Antibody Fv variants against a Moritella OmpR/PhoB-type domain-containing protein

Target, an OmpR/PhoB-type domain-containing protein from Moritella: MQLGNDTLERKSLLEEFVVEIDGKIISSKTKVVLDAETGLMLTIISRPQRNIINVLYNNAGIIFSKKDIKEIGWPGRVVSNSSVVVAISEIRSVIGNNRIITISGEGYLFNSLL

Starting Fv (heavy chain HC and light chain LC, each numbered sequentially): VH: QVQLQESGPGLVKPSETLSLTCTVSGFSLSDGAVHWVRQAPGKGLEWLGEIGSGGKTEYNTPFTSRLTISVDTSKNQFSLKLSSVTAADTAVYYCAREQDLYLDHWGQGTLVTVSS VL: EIVLTQSPDFQSVTPKEKVTITCRASQSVNKSLHWYQQKPDQSPKLLIKHASTLQSGIPSRFSGSGSGTDFTLTINSLEAEDAATYYCQQDDPDYSTFGQGTKLEIK

This is the structural model for those sequences.
């Protein structure tokens, strides 16, 4: 797999991330989701899923439309609304149903409140 | 209605550059990505790379130093250039359109033989 | 990098029988796995998209199932024209891979 190279001669600092949600570590360096306390593998997620989690988490409370989610997860690709719905469902299975909120007719947001 | 057709020379000499064109019709270049896939005689399908809307390319790792995929929107053409070819590059080369992560339309393929 | 391993590599089958081909991914691809049929001297043709959705124009004897790492293509009542090589494919937006193929021959 070849990750894109930044035309500015190095990785964009904004494209690398590590986030921790409810004791789960998600990072741009791997598809493996780790338990923050034990370091053991919990599950595997796709590159679109980890990118969507990162953007929503860092913009908690902001509504992202399906079009926004498509650009976050699949930049330069044409994907269906169904693919967005599946990706969100899979994200919920990783980080919790209470963490990704559907706003009917508008999109999705990350819930930072428990 | 979507059609893709590969074209180019059938014979290329070792160490030279293989150059192919995929001519498309029936879809907007903003509405899909184009992939290049090859198949050596008697072998399976090997993904080479893709080009999406906005001209963004992705290449299979073994080919990153030799492969260039590009688009000419004024001619409805996608191009593949593979430099420094050897006999191992002998294959049928396909272009295919991606929609929603799958390849729904394929060209007929063009055989390229690398031989002196 | 995701490796797709198909099983079996080759199978000789009798018409009207049920045929099952498997594809195992080295990492989860969720439902982003697609099946193609390639007849001799022809281009590949899409059969099944997103693990289980039949492409328009494909006979209903073909079906797909699975999610995550284990996927199955089933032909419920094999026809003679189904003699072909079958490939699974995944698309991680940064790259795609194909399985090595499964060749079906008719006895």
């Amino acid at each position: 797999m070849q990750l894109g190279n930044d035309t500015l001669e190095r990785k964009s600092l904004l494209e690398e991330f590590v986030v921790e949600i409810d004791g789960k570590i998600i990072s741009s360096k791997t598809k493996v989701v780790l338990d923050a306390e034990t370091g053991l593998m919990l599950t595997i997620i796709s590159r679109p899923q980890r990118n969507i989690i990162n953007v929503l988490y860092n913009n908690a409370g902001i509504i992202f439309s399906k079009k926004d989610i498509k650009e976050i997860g699949w930049p330069g690709r044409v994907v269906s609304n169904s693919s967005v719905v599946v990706a969100i469902s899979e994200i919920r299975s990783v980080i919790g149903n209470n963490r990704i909120i559907t706003i009917s007719g508008e999109g999705y947001l990350f819930n930072s409140l428990l | 209605q979507v059609q893709l057709q590969e074209s180019g020379p059938g014979l290329v000499k070792p160490s030279e550059t293989l150059s192919l064109t995929c001519t498309v019709s029936g879809f907007s270049l903003s509405d899909g990505a184009v992939h290049w896939v090859r198949q050596a005689p008697g072998k399976g399908l090997e993904w080479l790379g893709e080009i999406g809307s906005g001209g963004k390319t992705e290449y299979n790792t073994p080919f990153t130093s030799r492969l260039t995929i590009s688009v000419d929107t004024s001619k409805n053409q996608f191009s593949l250039k593979l430099s420094s070819v050897t006999a191992a590059d002998t294959a049928v080369y396909y272009c295919a359109r991606e929609q929603d992560l799958y390849l729904d339309h394929w060209g007929q393929g063009t055989l390229v033989t690398v031989s002196s | 990098e995701i490796v797709l391993t198909q099983s079996p590599d080759f199978q000789s089958v009798t018409p009207k029988e049920k045929v099952t081909i498997t594809c195992r991914a080295s990492q989860s691809v969720n439902k982003s796995l697609h099946w193609y049929q390639q007849k001799p001297d022809q281009s590949p043709k899409l059969l099944i998209k997103h693990a289980s959705t039949l492409q328009s124009g494909i006979p209903s004897r073909f079906s797909g199932s699975g999610s995550g790492t284990d996927f199955t293509l089933t032909i419920n009542s094999l026809e003679a024209e189904d003699a072909a090589t079958y490939y699974c494919q995944q698309d991680d937006p940064d790259y795609s891979t194909f399985g090595q193929g499964t060749k079906l021959e008719i006895k």

All structures are predicted, and every binding outcome is computed from them rather than measured.

1. HC L101D replaces a CDR-H3 leucine that rests against target Val79. The candidate is expected to be a much weaker binder than the starting design, which is kept. No reliable complex is predicted. A likely cause is that aspartate removes a hydrophobic contact and puts a charge beside a nonpolar side chain.

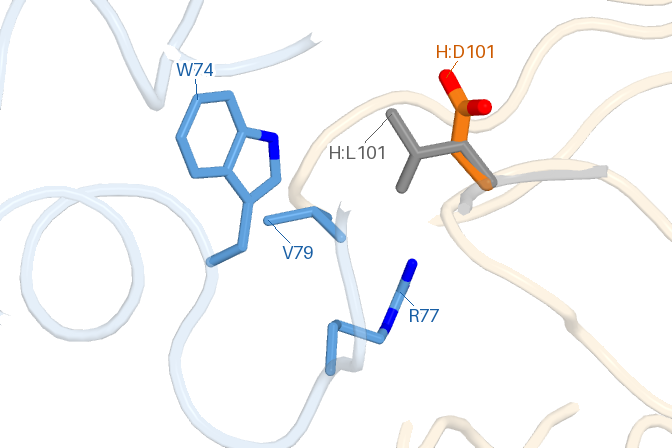
HC L101D is overlaid on the earlier pose near target Trp74, Arg77 and Val79, with the old side chain gray, the new one orange and target residues blue. Here and below, any dashes link polar atoms that lie close in one sampled model; some don't hold up in repeat predictions, and the text doesn't count them.

2. HC E98W and D100S alter CDR-H3, where Glu98 forms a salt bridge with target Arg77 and Asp100 hydrogen-bonds to target Val78, Ser80 and Ser83. The pair is inferior by the score and is dropped. The binding pose is uncertain. Neither replacement is charged, so the loss of either carboxylate could be responsible.

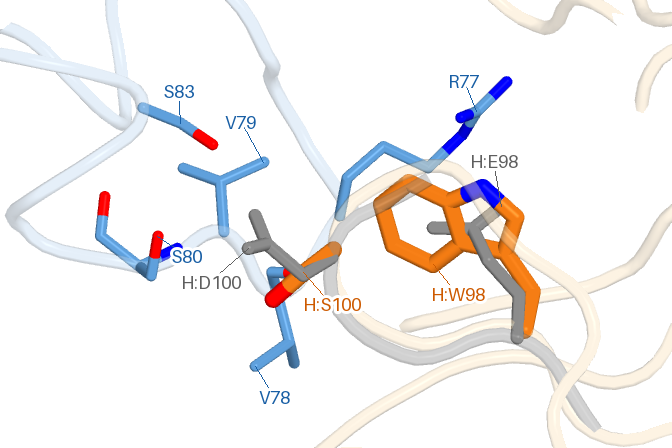
HC E98W and D100S are overlaid on the earlier pose beside target Arg77, Ser80 and Ser83.

3. HC G32M changes a CDR-H1 glycine that grazes target Val78, and LC Y95V changes a CDR-L3 tyrosine with no consistent target contact. A weaker binder is expected, and neither mutation is retained. The complex cannot be modelled reliably, and the original contacts do not explain the decline.

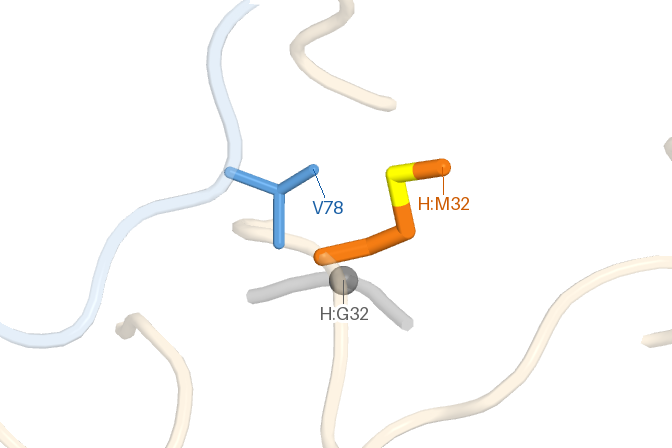
HC G32M is shown with target Val78.

4. LC N30M replaces a CDR-L1 asparagine that lies against target Glu90 and hydrogen-bonds to it. By the score, this candidate is inferior to the starting design. Its contacts are uncertain, but methionine lacks a side-chain hydrogen-bond donor and may offer too little packing in exchange.

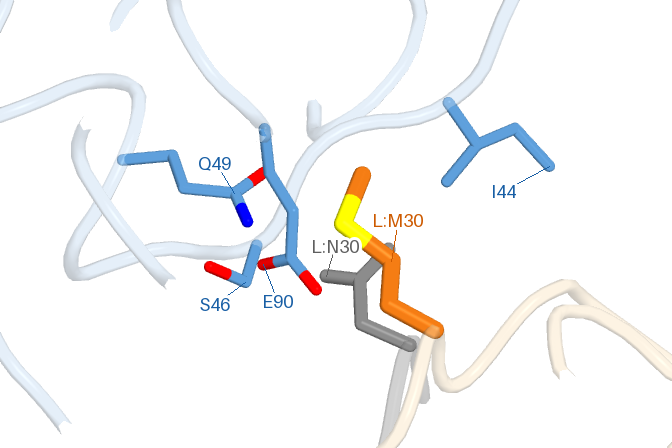
LC N30M is shown with target Ile44, Ser46, Gln49 and Glu90.

5. HC D100T changes the CDR-H3 aspartate that pairs with the backbone of target Val78, touches Val79 and hydrogen-bonds to Ser80 and Ser83. The candidate is far inferior by the score and is set aside. No dependable pose emerges. Threonine, neutral and branched close to the backbone, probably cannot reproduce the bonds that a carboxylate accepts from the target serines.

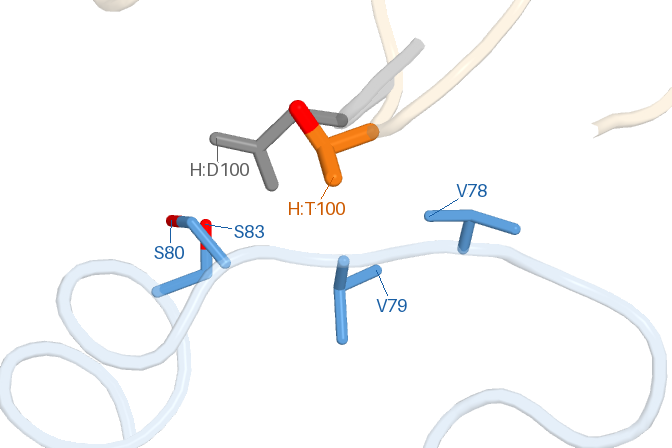
HC D100T is overlaid on the earlier pose beside target Val78, Val79, Ser80 and Ser83.

6. LC D92T replaces a CDR-L3 aspartate that forms a salt bridge with target Lys31. The result is expected to be a weaker binder, so the aspartate stays. Although the new interface is unresolved, losing the negative charge opposite the lysine is a plausible explanation.

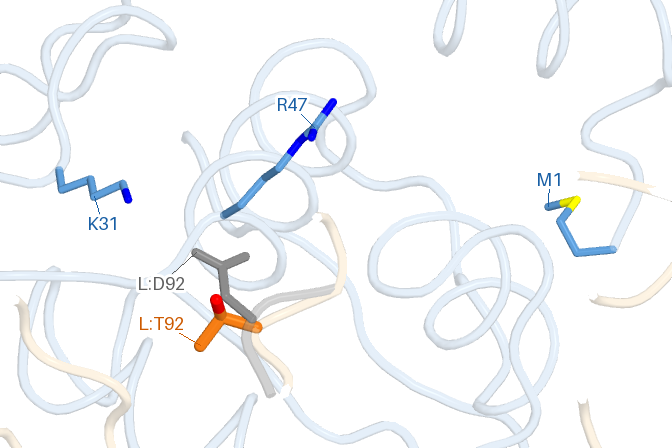
LC D92T is shown with target Met1, Lys31 and Arg47.

7. HC E58R reverses the charge of a CDR-H2 residue that makes no lasting target contact. The candidate is comparable by the score, and the starting design remains the best design so far. HC Arg58 sits near the like-charged target Arg77, and the backbone of LC Pro93 loses its hydrogen bond to that target residue. Both changes look unfavorable, so the contacts do not account for the tolerance.

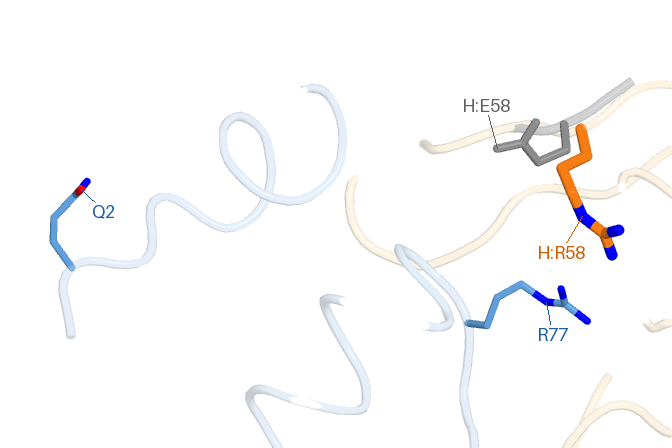
HC E58R is shown with target Gln2 and Arg77.

8. LC N30Y puts tyrosine in place of the CDR-L1 asparagine bonded to target Glu90. This candidate is expected to be a weaker binder and is not kept. Its placement on the target is unclear. The long, hydroxyl-tipped side chain may fit poorly where the small amide sat.

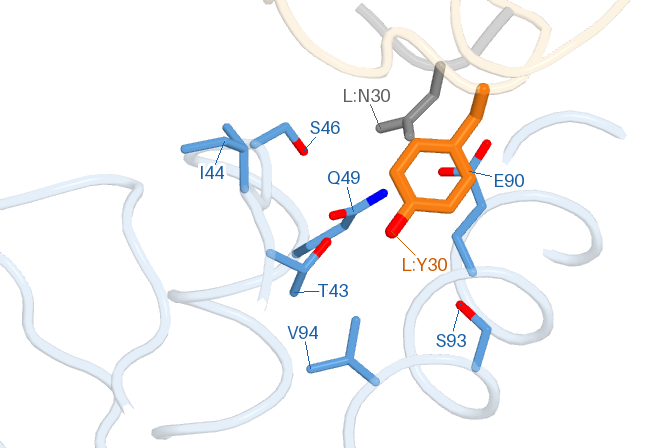
LC N30Y is shown with target Ile44, Ser46, Gln49, Glu90, Ser93 and Val94.

9. HC S30T in CDR-H1, HC L101I and LC N30G are combined. The original residues respectively brush target Val78, rest on Val79 and hydrogen-bond to Glu90. A much weaker binder is expected, and all three mutations are discarded. No trustworthy pose is obtained. Altered branching at HC 101 or the missing side chain at LC 30 could contribute, but the effects cannot be separated.

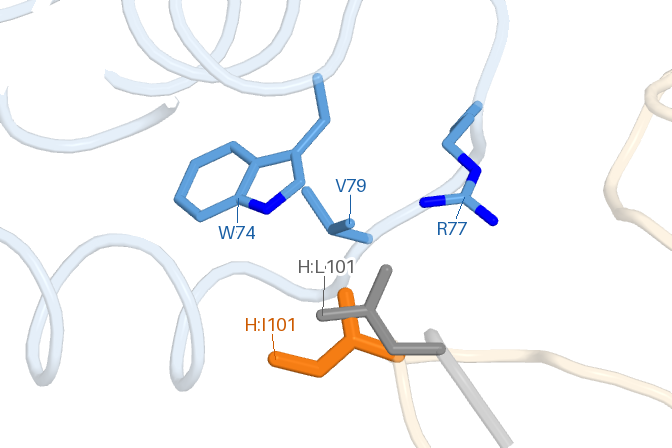
HC L101I is shown with target Trp74, Arg77 and Val79.

10. HC G32M, HC L101F and LC N30R enlarge residues that respectively graze target Val78, contact Val79 and bond to Glu90. By the score the combination is far inferior, leaving the starting design in place. The prediction does not settle on a pose. Crowding is possible, and any attraction between the new arginine and target Glu90 appears insufficient to compensate.

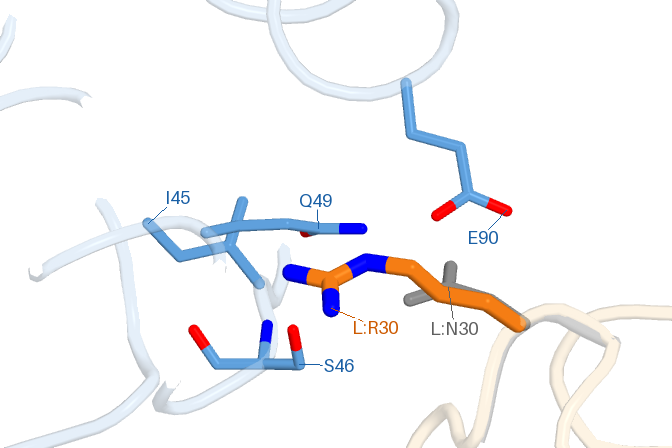
LC N30R is overlaid on the earlier pose beside target Ile45, Ser46, Gln49 and Glu90.

11. HC L101G and LC N30F change the partners of target Val79 and Glu90, while LC D94M replaces a CDR-L3 aspartate that forms a salt bridge with target Arg47. The candidate is expected to be a much weaker binder and is dropped. Its contacts cannot be assigned reliably. Removing a hydrophobic side chain and a charge pair together may be costly, but no single mutation can be blamed.

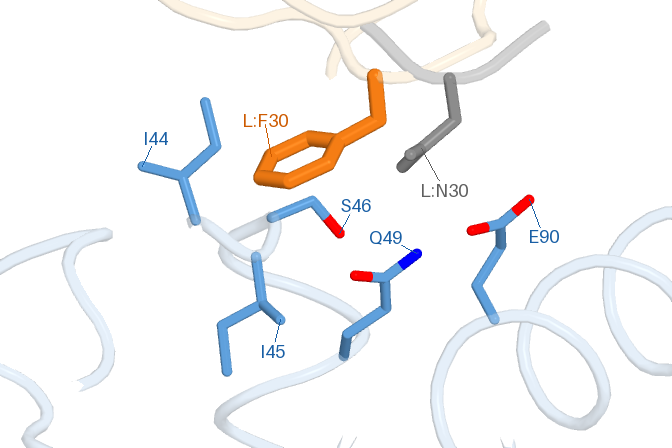
LC N30F is shown with target Ile44, Ile45, Ser46, Gln49 and Glu90.

12. HC G54N adds a side chain at a CDR-H2 position with no persistent target contact. The candidate is expected to be a stronger binder and becomes the best design so far. HC Asn54 lies against target Gly76, HC Ser53 gains a hydrogen bond to that glycine's backbone, and HC Gln99 reaches target Val78. Glycine leaves the target backbone exposed, and a compact polar side chain probably helps CDR-H2 settle against it.

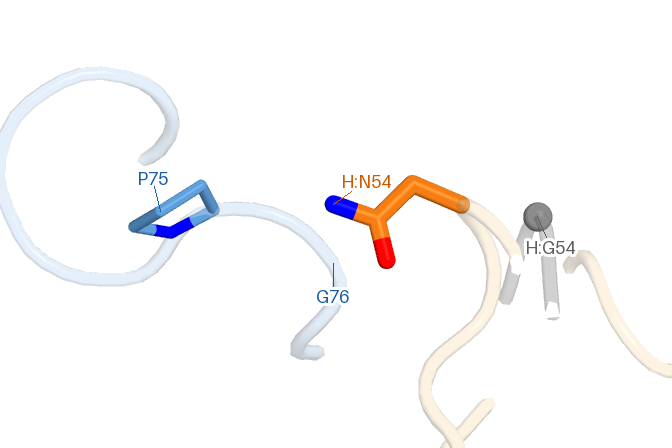
HC G54N is shown with target Pro75 and Gly76.

13. HC N54Q lengthens the side chain resting on target Gly76, and LC D92S replaces an aspartate that only skims target Lys31 in the current model. The pair is far inferior by the score to candidate 12, which is retained. The bound arrangement is uncertain. Glutamine may be too long, although candidate 6 suggests that losing the charge at LC 92 carries a cost of its own.

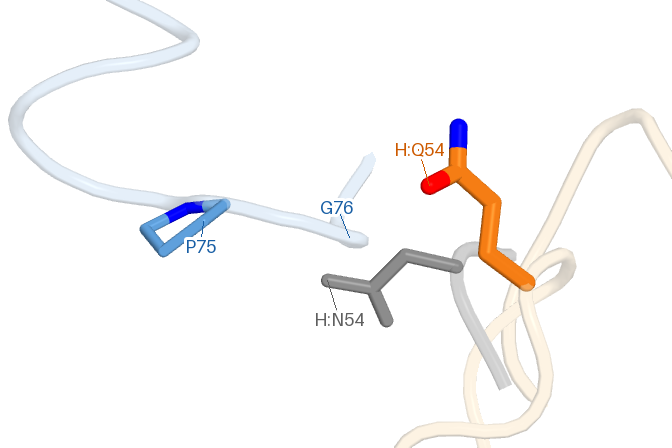
HC N54Q is overlaid on the earlier pose beside target Pro75 and Gly76.

14. HC G52S and S53T in CDR-H2 accompany LC N30F. Beforehand, HC Gly52 lightly touches target Gly76, HC Ser53 hydrogen-bonds to its backbone, and LC Asn30 bonds to target Glu90. The candidate is superior by the score, and all three mutations are carried forward. HC Ser52 and Thr53 both press against target Gly76, with the hydrogen bonds preserved. LC Phe30 trades its predecessor's hydrogen bond for packing across target Ile45, Ser46, Gln49 and Glu90. Elsewhere, HC Lys56 no longer lies near the like-charged target Arg47, and HC Gln99 leaves target Val78. Broader packing probably helps, but the phenylalanine's share is unknown, particularly as methionine and tyrosine are each unfavorable there alone.

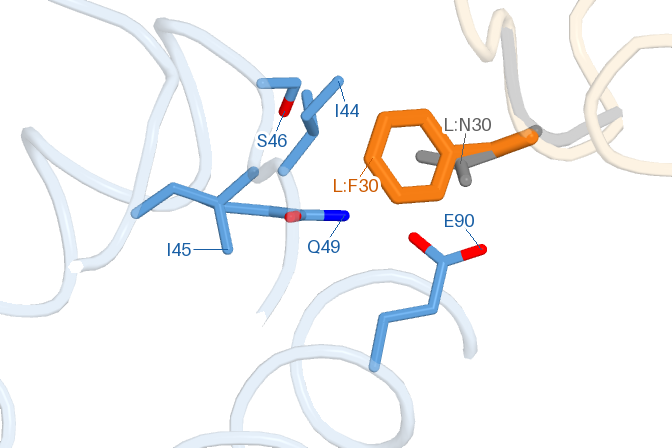
LC N30F is shown among target Ile44, Ile45, Ser46, Gln49 and Glu90.

15. HC E58Y changes a residue without a stable target contact, and HC D100E extends the aspartate bonded to target Val78, Ser80 and Ser83. A weaker binder than candidate 14 is expected, so neither is adopted. HC Tyr58 finds no regular partner, and HC Glu100 keeps the aspartate's contacts. LC Gln27 gains a hydrogen bond to target Lys31, while HC Leu101 loses target Val79. The longer acid may shift CDR-H3, though its effect is not isolated.

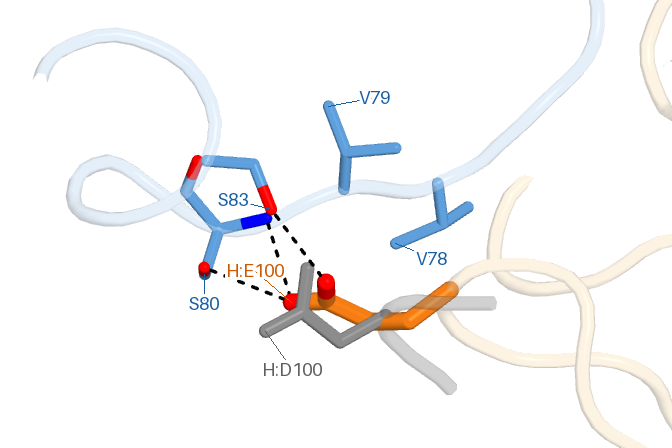
HC D100E is shown with target Val78, Val79, Ser80 and Ser83.

16. HC T53S removes a methyl group from the threonine that both touches and hydrogen-bonds to target Gly76. The candidate is inferior by the score, and threonine is kept. Serine preserves the hydrogen bonds but loses the packing, which suggests that the methyl group improves the fit against this target loop.

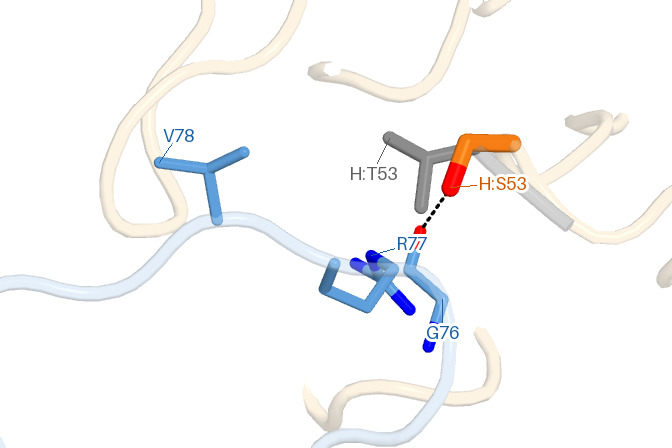
HC T53S is shown with target Gly76, Arg77 and Val78.

17. HC T53S and N54G change residues lying against target Gly76, and LC D92N replaces an aspartate that now forms a salt bridge with target Lys31. The candidate is expected to be a much weaker binder, so candidate 14 remains the best design so far. HC Ser53 retains only its backbone-to-backbone bond, and HC Gly54 and LC Asn92 make no sustained target contact, although HC Gln99 regains target Val78. The decline plausibly combines reduced packing with a lost charge pair, in line with candidates 6, 12 and 16.

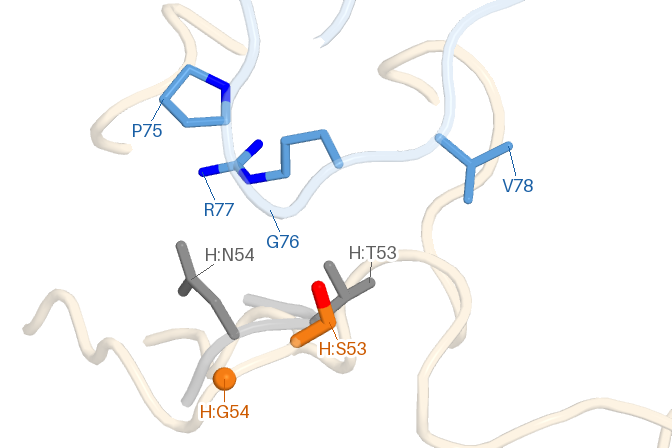
HC T53S and N54G are shown with target Pro75, Gly76, Arg77 and Val78.

18. HC S52G removes a side chain touching target Gly76, and LC D94W replaces the aspartate that lies against target Arg47 in a salt bridge. A stronger binder is expected, and both mutations are kept. LC Trp94 spreads over target Arg47, Trp74, Pro75 and Arg77 and hydrogen-bonds to the Pro75 backbone. LC Asp92 takes up a salt bridge with target Arg47, and LC Gln27 bonds to target Lys31. LC Phe30 gains target Ile44 while leaving Gln49 and Glu90. HC Gly52 only grazes target Gly76, and HC Leu101 loses target Val79. An indole ring suits arginine, proline and aromatic surfaces and may drive the gain, but neither mutation is tested alone.

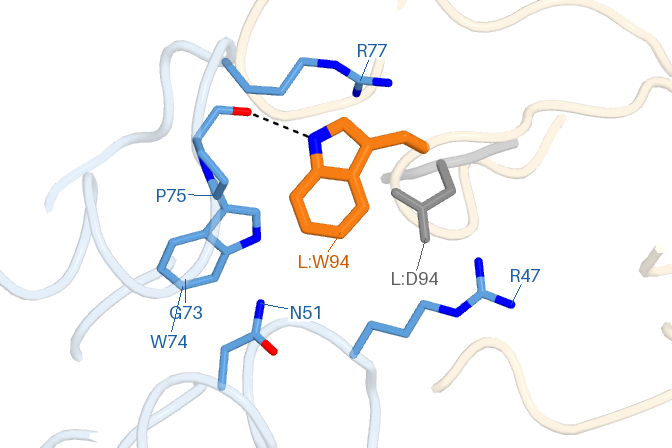
LC D94W is shown with target Arg47, Trp74, Pro75 and Arg77.

Candidate 18 is the best design overall. It differs from the start by HC S53T, HC G54N, LC N30F and LC D94W, has a confidently predicted interface, and is expected to be a much stronger binder than the starting Fv.

Final sequence: VH: QVQLQESGPGLVKPSETLSLTCTVSGFSLSDGAVHWVRQAPGKGLEWLGEIGTNGKTEYNTPFTSRLTISVDTSKNQFSLKLSSVTAADTAVYYCAREQDLYLDHWGQGTLVTVSS VL: EIVLTQSPDFQSVTPKEKVTITCRASQSVFKSLHWYQQKPDQSPKLLIKHASTLQSGIPSRFSGSGSGTDFTLTINSLEAEDAATYYCQQDDPWYSTFGQGTKLEIK

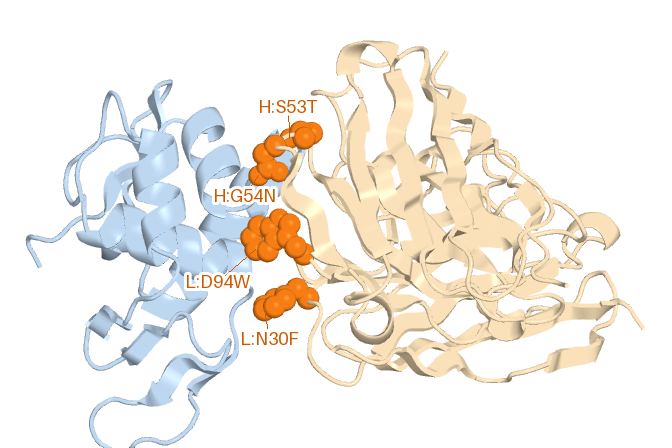
The final complex is shown with the target pale blue, the binder pale orange and the side chains that differ from the start as orange spheres.

The predictions favor a binder that surrounds the target loop from Trp74 to Ser80 with acidic side chains and close packing. HC Glu50, HC Glu98 and LC Asp91 pair with target Arg77, and LC Asp92 pairs with target Lys31 and Arg47. The short carboxylate of HC Asp100 engages target Ser80 and Ser83. Compact polar residues, threonine at HC 53 and asparagine at HC 54, are preferred against target Gly76. Aromatic rings appear to suit the neighboring surfaces, with LC Trp94 on target Arg47, Trp74, Pro75 and Arg77, and LC Phe30 on target Ile44 to Ser46, though both are supported only in combination with other mutations.

The predictions disfavor neutral replacements at HC 100 or LC 92, methionine or tyrosine at LC 30, and trimming HC Thr53 or Asn54 to serine or glycine, respectively. They also favor keeping leucine at HC 101, even though its contact with target Val79 is absent from the final model: aspartate there, and every combination that replaces it, is expected to give a much weaker binder.